Q: An arginine on a strand of LolB, an outer-membrane lipoprotein from Alteromonas, sits amid the site this nanobody faces. Both chains are numbered sequentially.

Target: MQLRWIFLTLGLLLLSACSTLPSGPDTAVNLPAQLQALERVTHWKAQGKIAFRDSTQALSANLIWRTQQPEFHFRMTNLLGITLVDLQVTEQLSTLKSNDKTYTDTDPAELISRTTGWEIPVAQLLNWMKGLPGKGDKYSFTEQGLVDRLTPNCADCTNWQVNYDNYGDVEGVWLPHSLTLTQTDNPDTFIKIRIDRWTLN

Starting nanobody: EVQLLESGGGLVQPGGSLRLSCAASGRTISNFDLAWFRQAPGKERELVSEIIDTGFTLYADSVKGRFTISRDNSKNTLYLQMNSLKPEDTAVYYCNAELLGVGGNEEYWGQGTLVTVSS

The two are predicted to dock like this:
């Protein structure tokens, strides 16, 4: 009798330790005002988790990503705090550190391509995180008027699709806290990003 | 606990220079990400500059080329060299230190130092 009540009480305590991810707005968002606000966000920091999967590997890591556009720093660490990837991008030089090797290039898109094999357009990368479509991108909306799917319109990224979820109000701007990047040509390949904290300005 | 204490603020003429210091005590901050923020009267606090544990720096567009952030881990101290000061730089300047952890983040703020740029 008492042991069953202890397990029920413990089970209720475990359920009360809920996810910290936001559930989005309850009512419709003024989309033009939201898009305008997103365009004004040029400085942000995102802290959370990133997972990669393809046919040969599955990796997960803690993520910090910080920017004053167009410059940024991207770091992945394992659960022990050991740095797996450190990418630093300035207007003059991009530096990537991985497995005790350092790679440099003046073109960050080439550096990413040579080291990872992924074709990620640097010009749009920072806006994908915010849920801000670029020129010519195709996108769809939630019932509340926030971008939930983005299909990039660029020659070197057409096989990517971005899905957004868990929008939260961050300093007056709705920002996604869950992103999933999938390759339409390679359905086993994805990138998942969970953002635990956005910091603006 | 980390305690942060800013110093070096004051009154300066346009075009002048100041050097701010932020002394940390309680713990070594060599593995912290450090930043300067500022808040002008009637405005929201804004990032001025950031320097991470490995030395990579970011600057707000409004200060780029005029301000230089640096850290001296042996002295447990963050610095901001401010050159070519403008009246728009008038604000209270705050030191910030952040350590990212698996179980949560630690964040510390100083109480601020006033910089006034006027003739």
């Amino acid at each position: 009798m008492q042991l069953r009540w202890i397990f029920l009480t413990l089970g209720l305590l475990l359920l009360s330790a809920c996810s910290t991810l936001p559930s989005g707005p309850d009512t419709a968002v003024n989309l033009p005002a939201q898009l305008q606000a997103l365009e004004r966000v040029t400085h942000w920091k995102a802290q959370g988790k990133i997972a990669f999967r393809d046919s040969t590997q599955a990796l997960s890591a803690n993520l910090i990503w910080r920017t004053q556009q167009p410059e940024f720093h991207f770091r992945m660490t394992n659960l022990l705090g050991i740095t797996l990837v450190d990418l630093q991008v300035t207007e003059q030089l991009s530096t990537l550190k991985s497995n005790d090797k350092t790679y440099t290039d003046t073109d960050p898109a080439e550096l990413i391509s040579r080291t990872t094999g992924w074709e990620i357009p640097v010009a749009q990368l920072l806006n994908w995180m915010k849920g801000l479509p670029g020129k010519g991108d195709k996108y769809s909306f939630t019932e509340q008027g926030l971008v939930d799917r983005l299909t990039p319109n660029c020659a070197d990224c057409t096989n990517w699709q971005v899905n957004y979820d868990n929008y939260g109000d961050v300093e007056g701007v709705w920002l996604p806290h869950s992103l999933t990047l999938t390759q339409t040509d390679n359905p086993d390949t994805f990138i998942k990003i969970r953002i635990d904290r956005w910091t603006l300005n | 606990e980390v305690q942060l204490l800013e110093s070096g603020g004051g009154l300066v003429q346009p075009g002048g220079s100041l050097r701010l210091s932020c002394a940390a005590s309680g713990r070594t901050i060599s593995n912290f990400d450090l930043a300067w923020f500022r808040q002008a009267p009637g405005k929201e606090r804004e990032l001025v500059s950031e320097i991470i544990d490995t030395g990579f720096t970011l600057y707000a567009d409004s200060v780029k080329g005029r301000f230089t952030i640096s850290r001296d881990n042996s002295k447990n101290t963050l610095y901001l060299q401010m050159n070519s000061l403008k009246p728009e730089d008038t604000a209270v300047y705050y030191c910030n230190a952040e350590l990212l952890g698996v179980g949560g983040n630690e964040e510390y703020w100083g109480q601020g130092t006033l910089v006034t740029v006027s003739s």

What surrounds that arginine?

A: Target R66 shares the strands with basic K45, R75 and R197, acidic E71, and the rings of F72 and H73. Every structure and binding effect here is computed, not measured.

Q: Should the binder's G104->N substitution, in CDR3, weaken binding?

A: No, predicted binding stays about the same. Neither residue holds a steady target contact, so G104 remains.

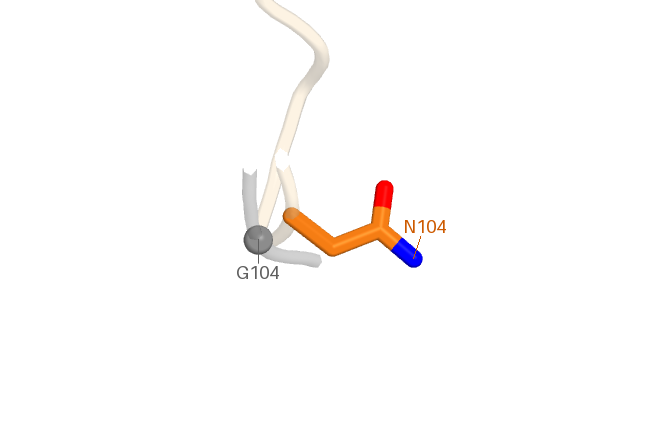
G104->N, with no target residue near enough to draw; close-ups show old side chains gray, new ones orange and target residues blue. Each close-up shows one of several predicted models, with close polar atoms joined by dashes; some don't hold up in repeat predictions, and the text doesn't count them.

Q: Would Y59->R, in CDR2, leave binding unaffected?

A: No, predicted binding rises. The tyrosine only grazes target Q68, whereas arginine forms a salt bridge with target E71. Binder K64 switches from E71 to E91, so pairing both acids probably helps. R59 enters the working design.

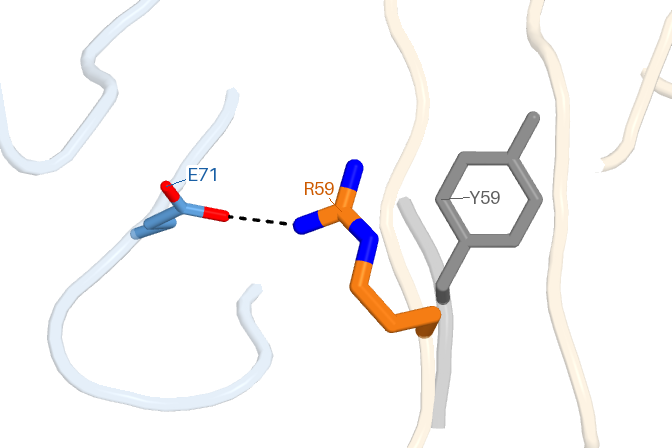
Y59->R with target E71.

Q: Is the binder improved by D33->R, in CDR1?

A: It appears not; predicted binding falls sharply. D33 pairs with target R66, and an arginine there would presumably repel it. The variant has no reliable placement.

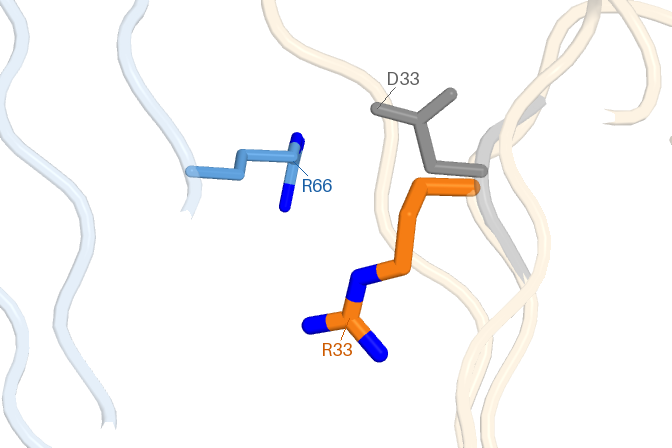
D33->R with target R66.

Q: Tell me how F56->N, in CDR2, compares with the working design.

A: It is far worse, by prediction. The ring lies against target F72, H73, Q88, V89 and T90. Small, polar asparagine probably cannot cover that patch, and no dependable complex emerges.

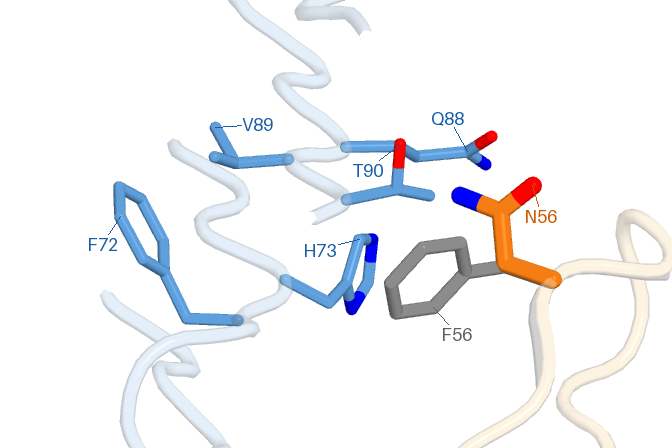
F56->N on the earlier pose, with target F72, H73 and Q88.

Q: Should E50->H + E98->W + L100->W, across CDR2 and CDR3, bind worse than the working design?

A: Yes, it is expected to bind far worse, with its placement uncertain. Binder E50 had paired with target R66, E98 with K45, and L100 had rested against I64. Lost charge or added bulk could be responsible.

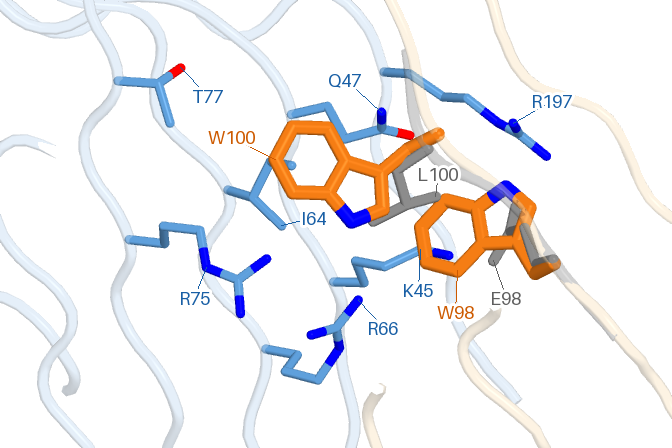
L100->W and E98->W on the earlier pose, with target K45, I64 and R197.

Q: With R59 present, would G104->N leave binding unaffected?

A: No, predicted binding rises, and N104 is kept. It merely brushes target R197, which explains little. Elsewhere, binder D33 and E50 gain salt bridges to K45, while E50 loses R66 and some packing disappears. The substitution's value seems to depend on its background.

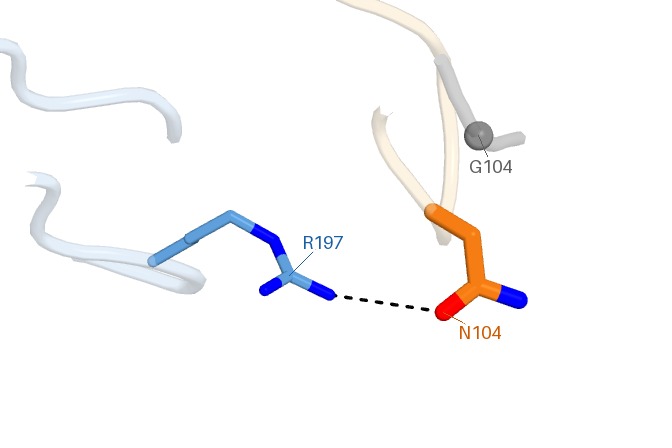
G104->N with target R197.

Q: Is the binder improved by L58->M + V102->S + G103->E, in CDR2 and CDR3?

A: It appears so in the predictions, and all three are kept. Flexible methionine retains leucine's contacts with target R66, T67, Q68 and E71 and also reaches F72. Position 102 has no steady partner either way, and 103 keeps its backbone hydrogen bond to R197. No single substitution can be credited.

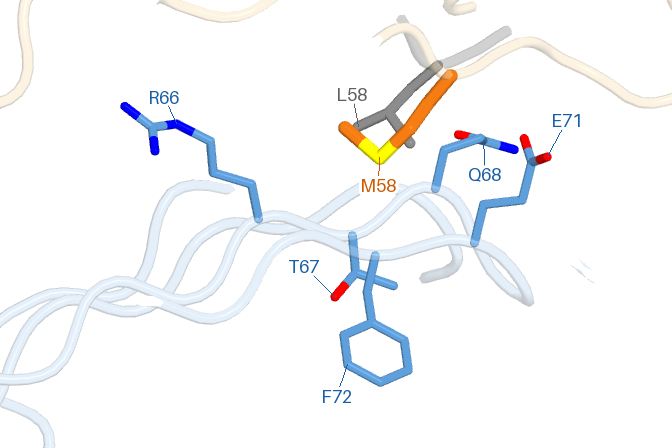
L58->M with target R66, T67, Q68, E71 and F72.

Q: With M58->F, should the nanobody hold the target more tightly or less?

A: Neither; predicted binding is about equal. The ring covers the same target residues as methionine, though a few contacts elsewhere lapse, including binder F56 against F72. M58 stays.

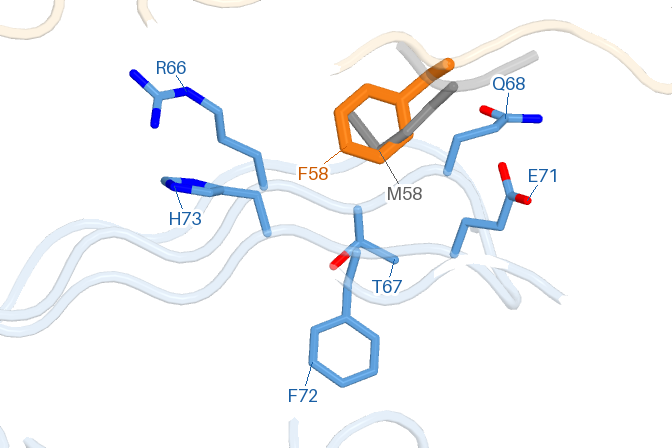
M58->F with target R66, E71 and F72.

Q: Should E103->Q bind worse than the working design?

A: No, it should bind about the same. The hydrogen bond to target R197 uses the binder's backbone and persists, so the charge seems dispensable. E103 stays.

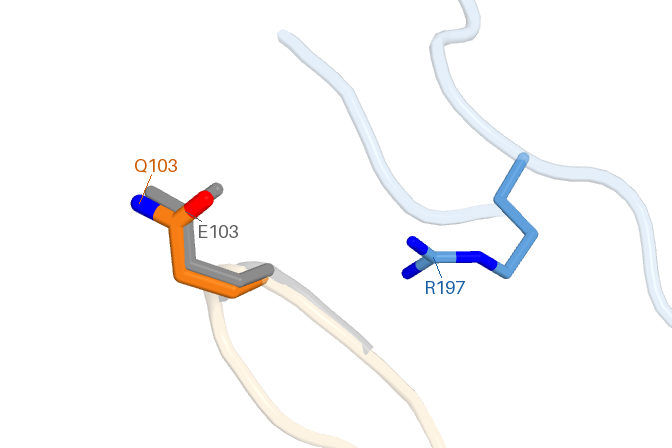
E103->Q with target R197.

Q: Would D53->W + E98->N + N104->Y, in CDR2 and CDR3, leave binding unaffected?

A: No, predicted binding drops steeply, and the complex is left uncertain. Binder D53 had bridged target R66 and R75, E98 had paired with K45, and N104 had skimmed R197. Removing acids from this basic face is a plausible cause, though the added rings may contribute.

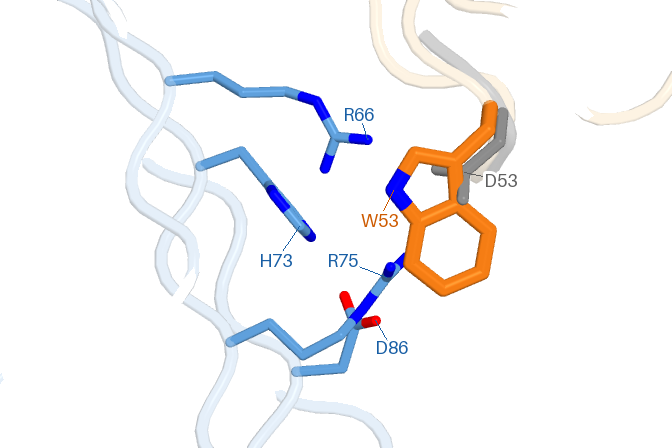
D53->W on the earlier pose, with target R66 and R75.

Q: Is the binder improved by G101->S, in CDR3?

A: It appears not; the prediction hardly changes. Serine preserves the backbone hydrogen bond to target Q47 and adds no partner. G101 stays.

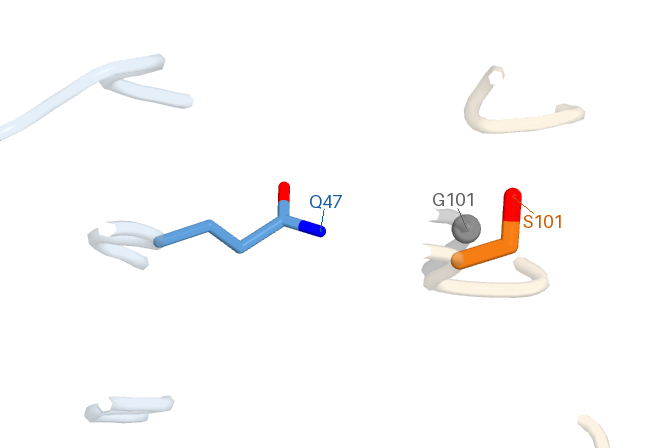
G101->S with target Q47.

Q: Tell me how D33->S + M58->D + N104->A fares against the working design.

A: Much worse, as modelled, with no trustworthy placement. Serine cannot supply D33's salt bridges to target K45 and R66, and aspartate puts a charge where methionine lay against E71 and F72. Either could hurt, and the part played by replacing N104 is unknown.

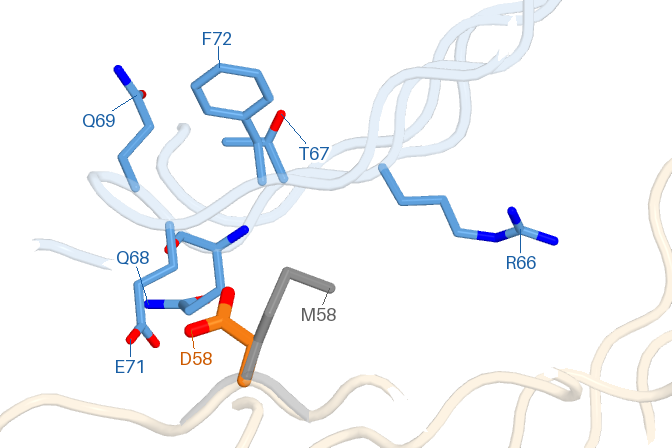
M58->D on the earlier pose, with target R66, E71 and F72.

Q: Should F56->N bind worse on the present working design?

A: Yes, again far worse by prediction, and without a settled placement. The changes adopted since apparently cannot compensate for losing the ring against target F72, H73, Q88 and T90.

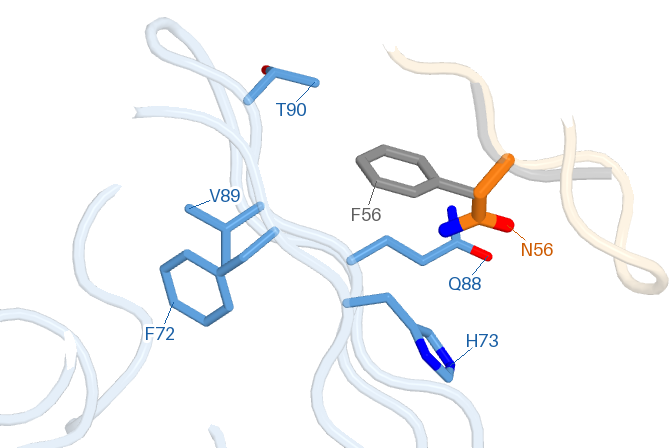
F56->N on the earlier pose, with target F72, H73 and T90.

Q: Would R59->Y + S102->V + N104->G, which restores starting residues, leave binding unaffected?

A: No, predicted binding drops a long way. Position 59 trades its salt bridge with target E71 for a faint touch on Q68, valine just grazes N62, and glycine loses the slight R197 contact. Binder D53 also loses R66. This fits the earlier gains from R59 and N104, without separating the three effects.

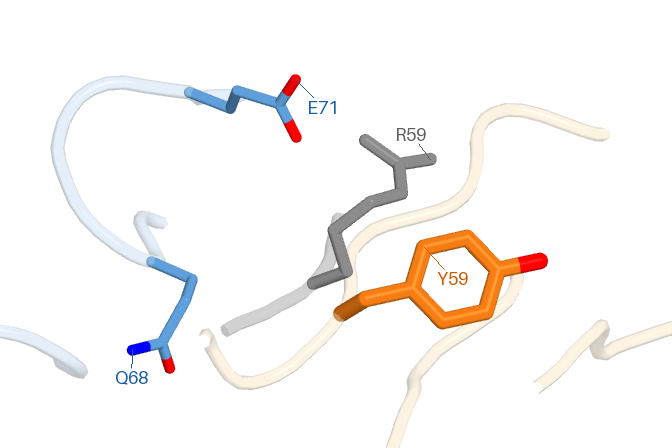
R59->Y with target Q68 and E71.

Q: Is the binder improved by D33->E + M58->I + E98->A?

A: It appears not; predicted binding worsens greatly. Glutamate at 33 keeps the bridges to target K45 and R66, but branched isoleucine misses E71 and F72, and alanine gives up K45 and N201. Binder framework residues F37 and L47 lose contacts too. The losses at 58 and 98 are likely suspects, though neither is isolated.

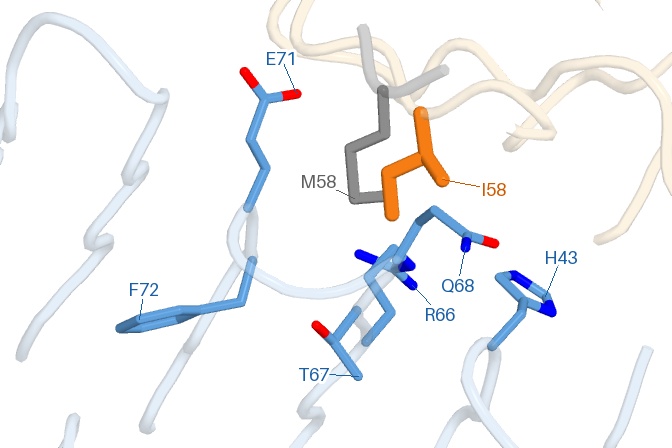
M58->I with target R66, E71 and F72.

Q: Is the E50->G + F56->Y + G101->L variant expected to be a stronger or a weaker binder than the working design?

A: Far weaker, in the prediction, with no credible complex. Glycine removes the side chain that bonded to target H43 and K45, tyrosine adds a hydroxyl to the ring beside F72, and leucine adds bulk where the backbone met Q47. Their shares cannot be separated here.

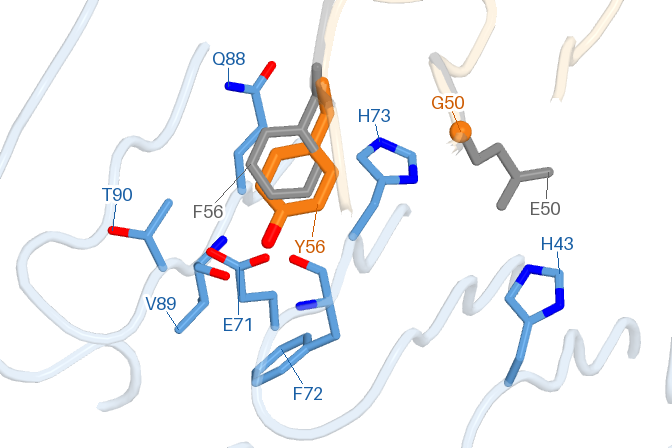
F56->Y and E50->G on the earlier pose, with target H43, F72 and H73.

Q: Should F56->Y alone bind worse than the working design?

A: Yes, it is predicted to bind worse. Tyrosine still meets target H73 and Q88 but loses F72 and T90, perhaps because the hydroxyl shifts the ring. F56 stays.

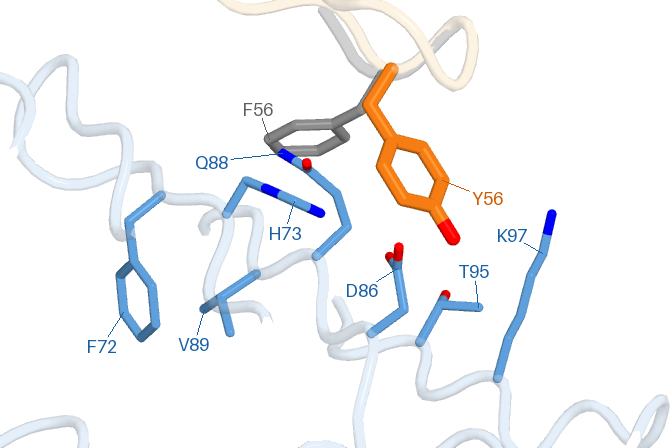
F56->Y with target F72, H73 and Q88.

Q: Which design comes out best overall?

A: The one carrying L58->M + Y59->R + V102->S + G103->E + G104->N. It is predicted to bind far better than the start, and its interface is modelled with confidence.

Final nanobody: EVQLLESGGGLVQPGGSLRLSCAASGRTISNFDLAWFRQAPGKERELVSEIIDTGFTMRADSVKGRFTISRDNSKNTLYLQMNSLKPEDTAVYYCNAELLGSENNEEYWGQGTLVTVSS

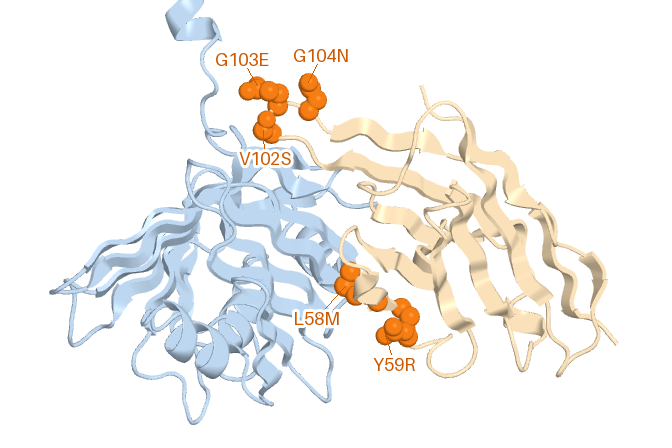
The final complex, target pale blue and binder pale orange, with side chains that differ from the start as orange spheres.

Q: What does this target want from a binder?

A: The predictions favor acids facing its basic strands: binder D33, E50, D53 and E98 against target K45, R66 and R75. Of these, only position 33 is changed alone, so the case for the others rests on contacts and combined substitutions. Target E71 and E91 call for the opposite charge, supplied by binder R59 and K64.

The predictions also favor phenylalanine at binder 56 and a large nonpolar side chain, methionine or phenylalanine, at 58, both reaching toward target F72. In CDR3, positions 101 and 103 bond through their backbones and tolerate the modest changes tried, while N104 helps in the design carrying R59.

The changes to avoid, by these predictions, are arginine at 33, asparagine or tyrosine at 56, and combinations that strip acids from the side facing K45 and R66.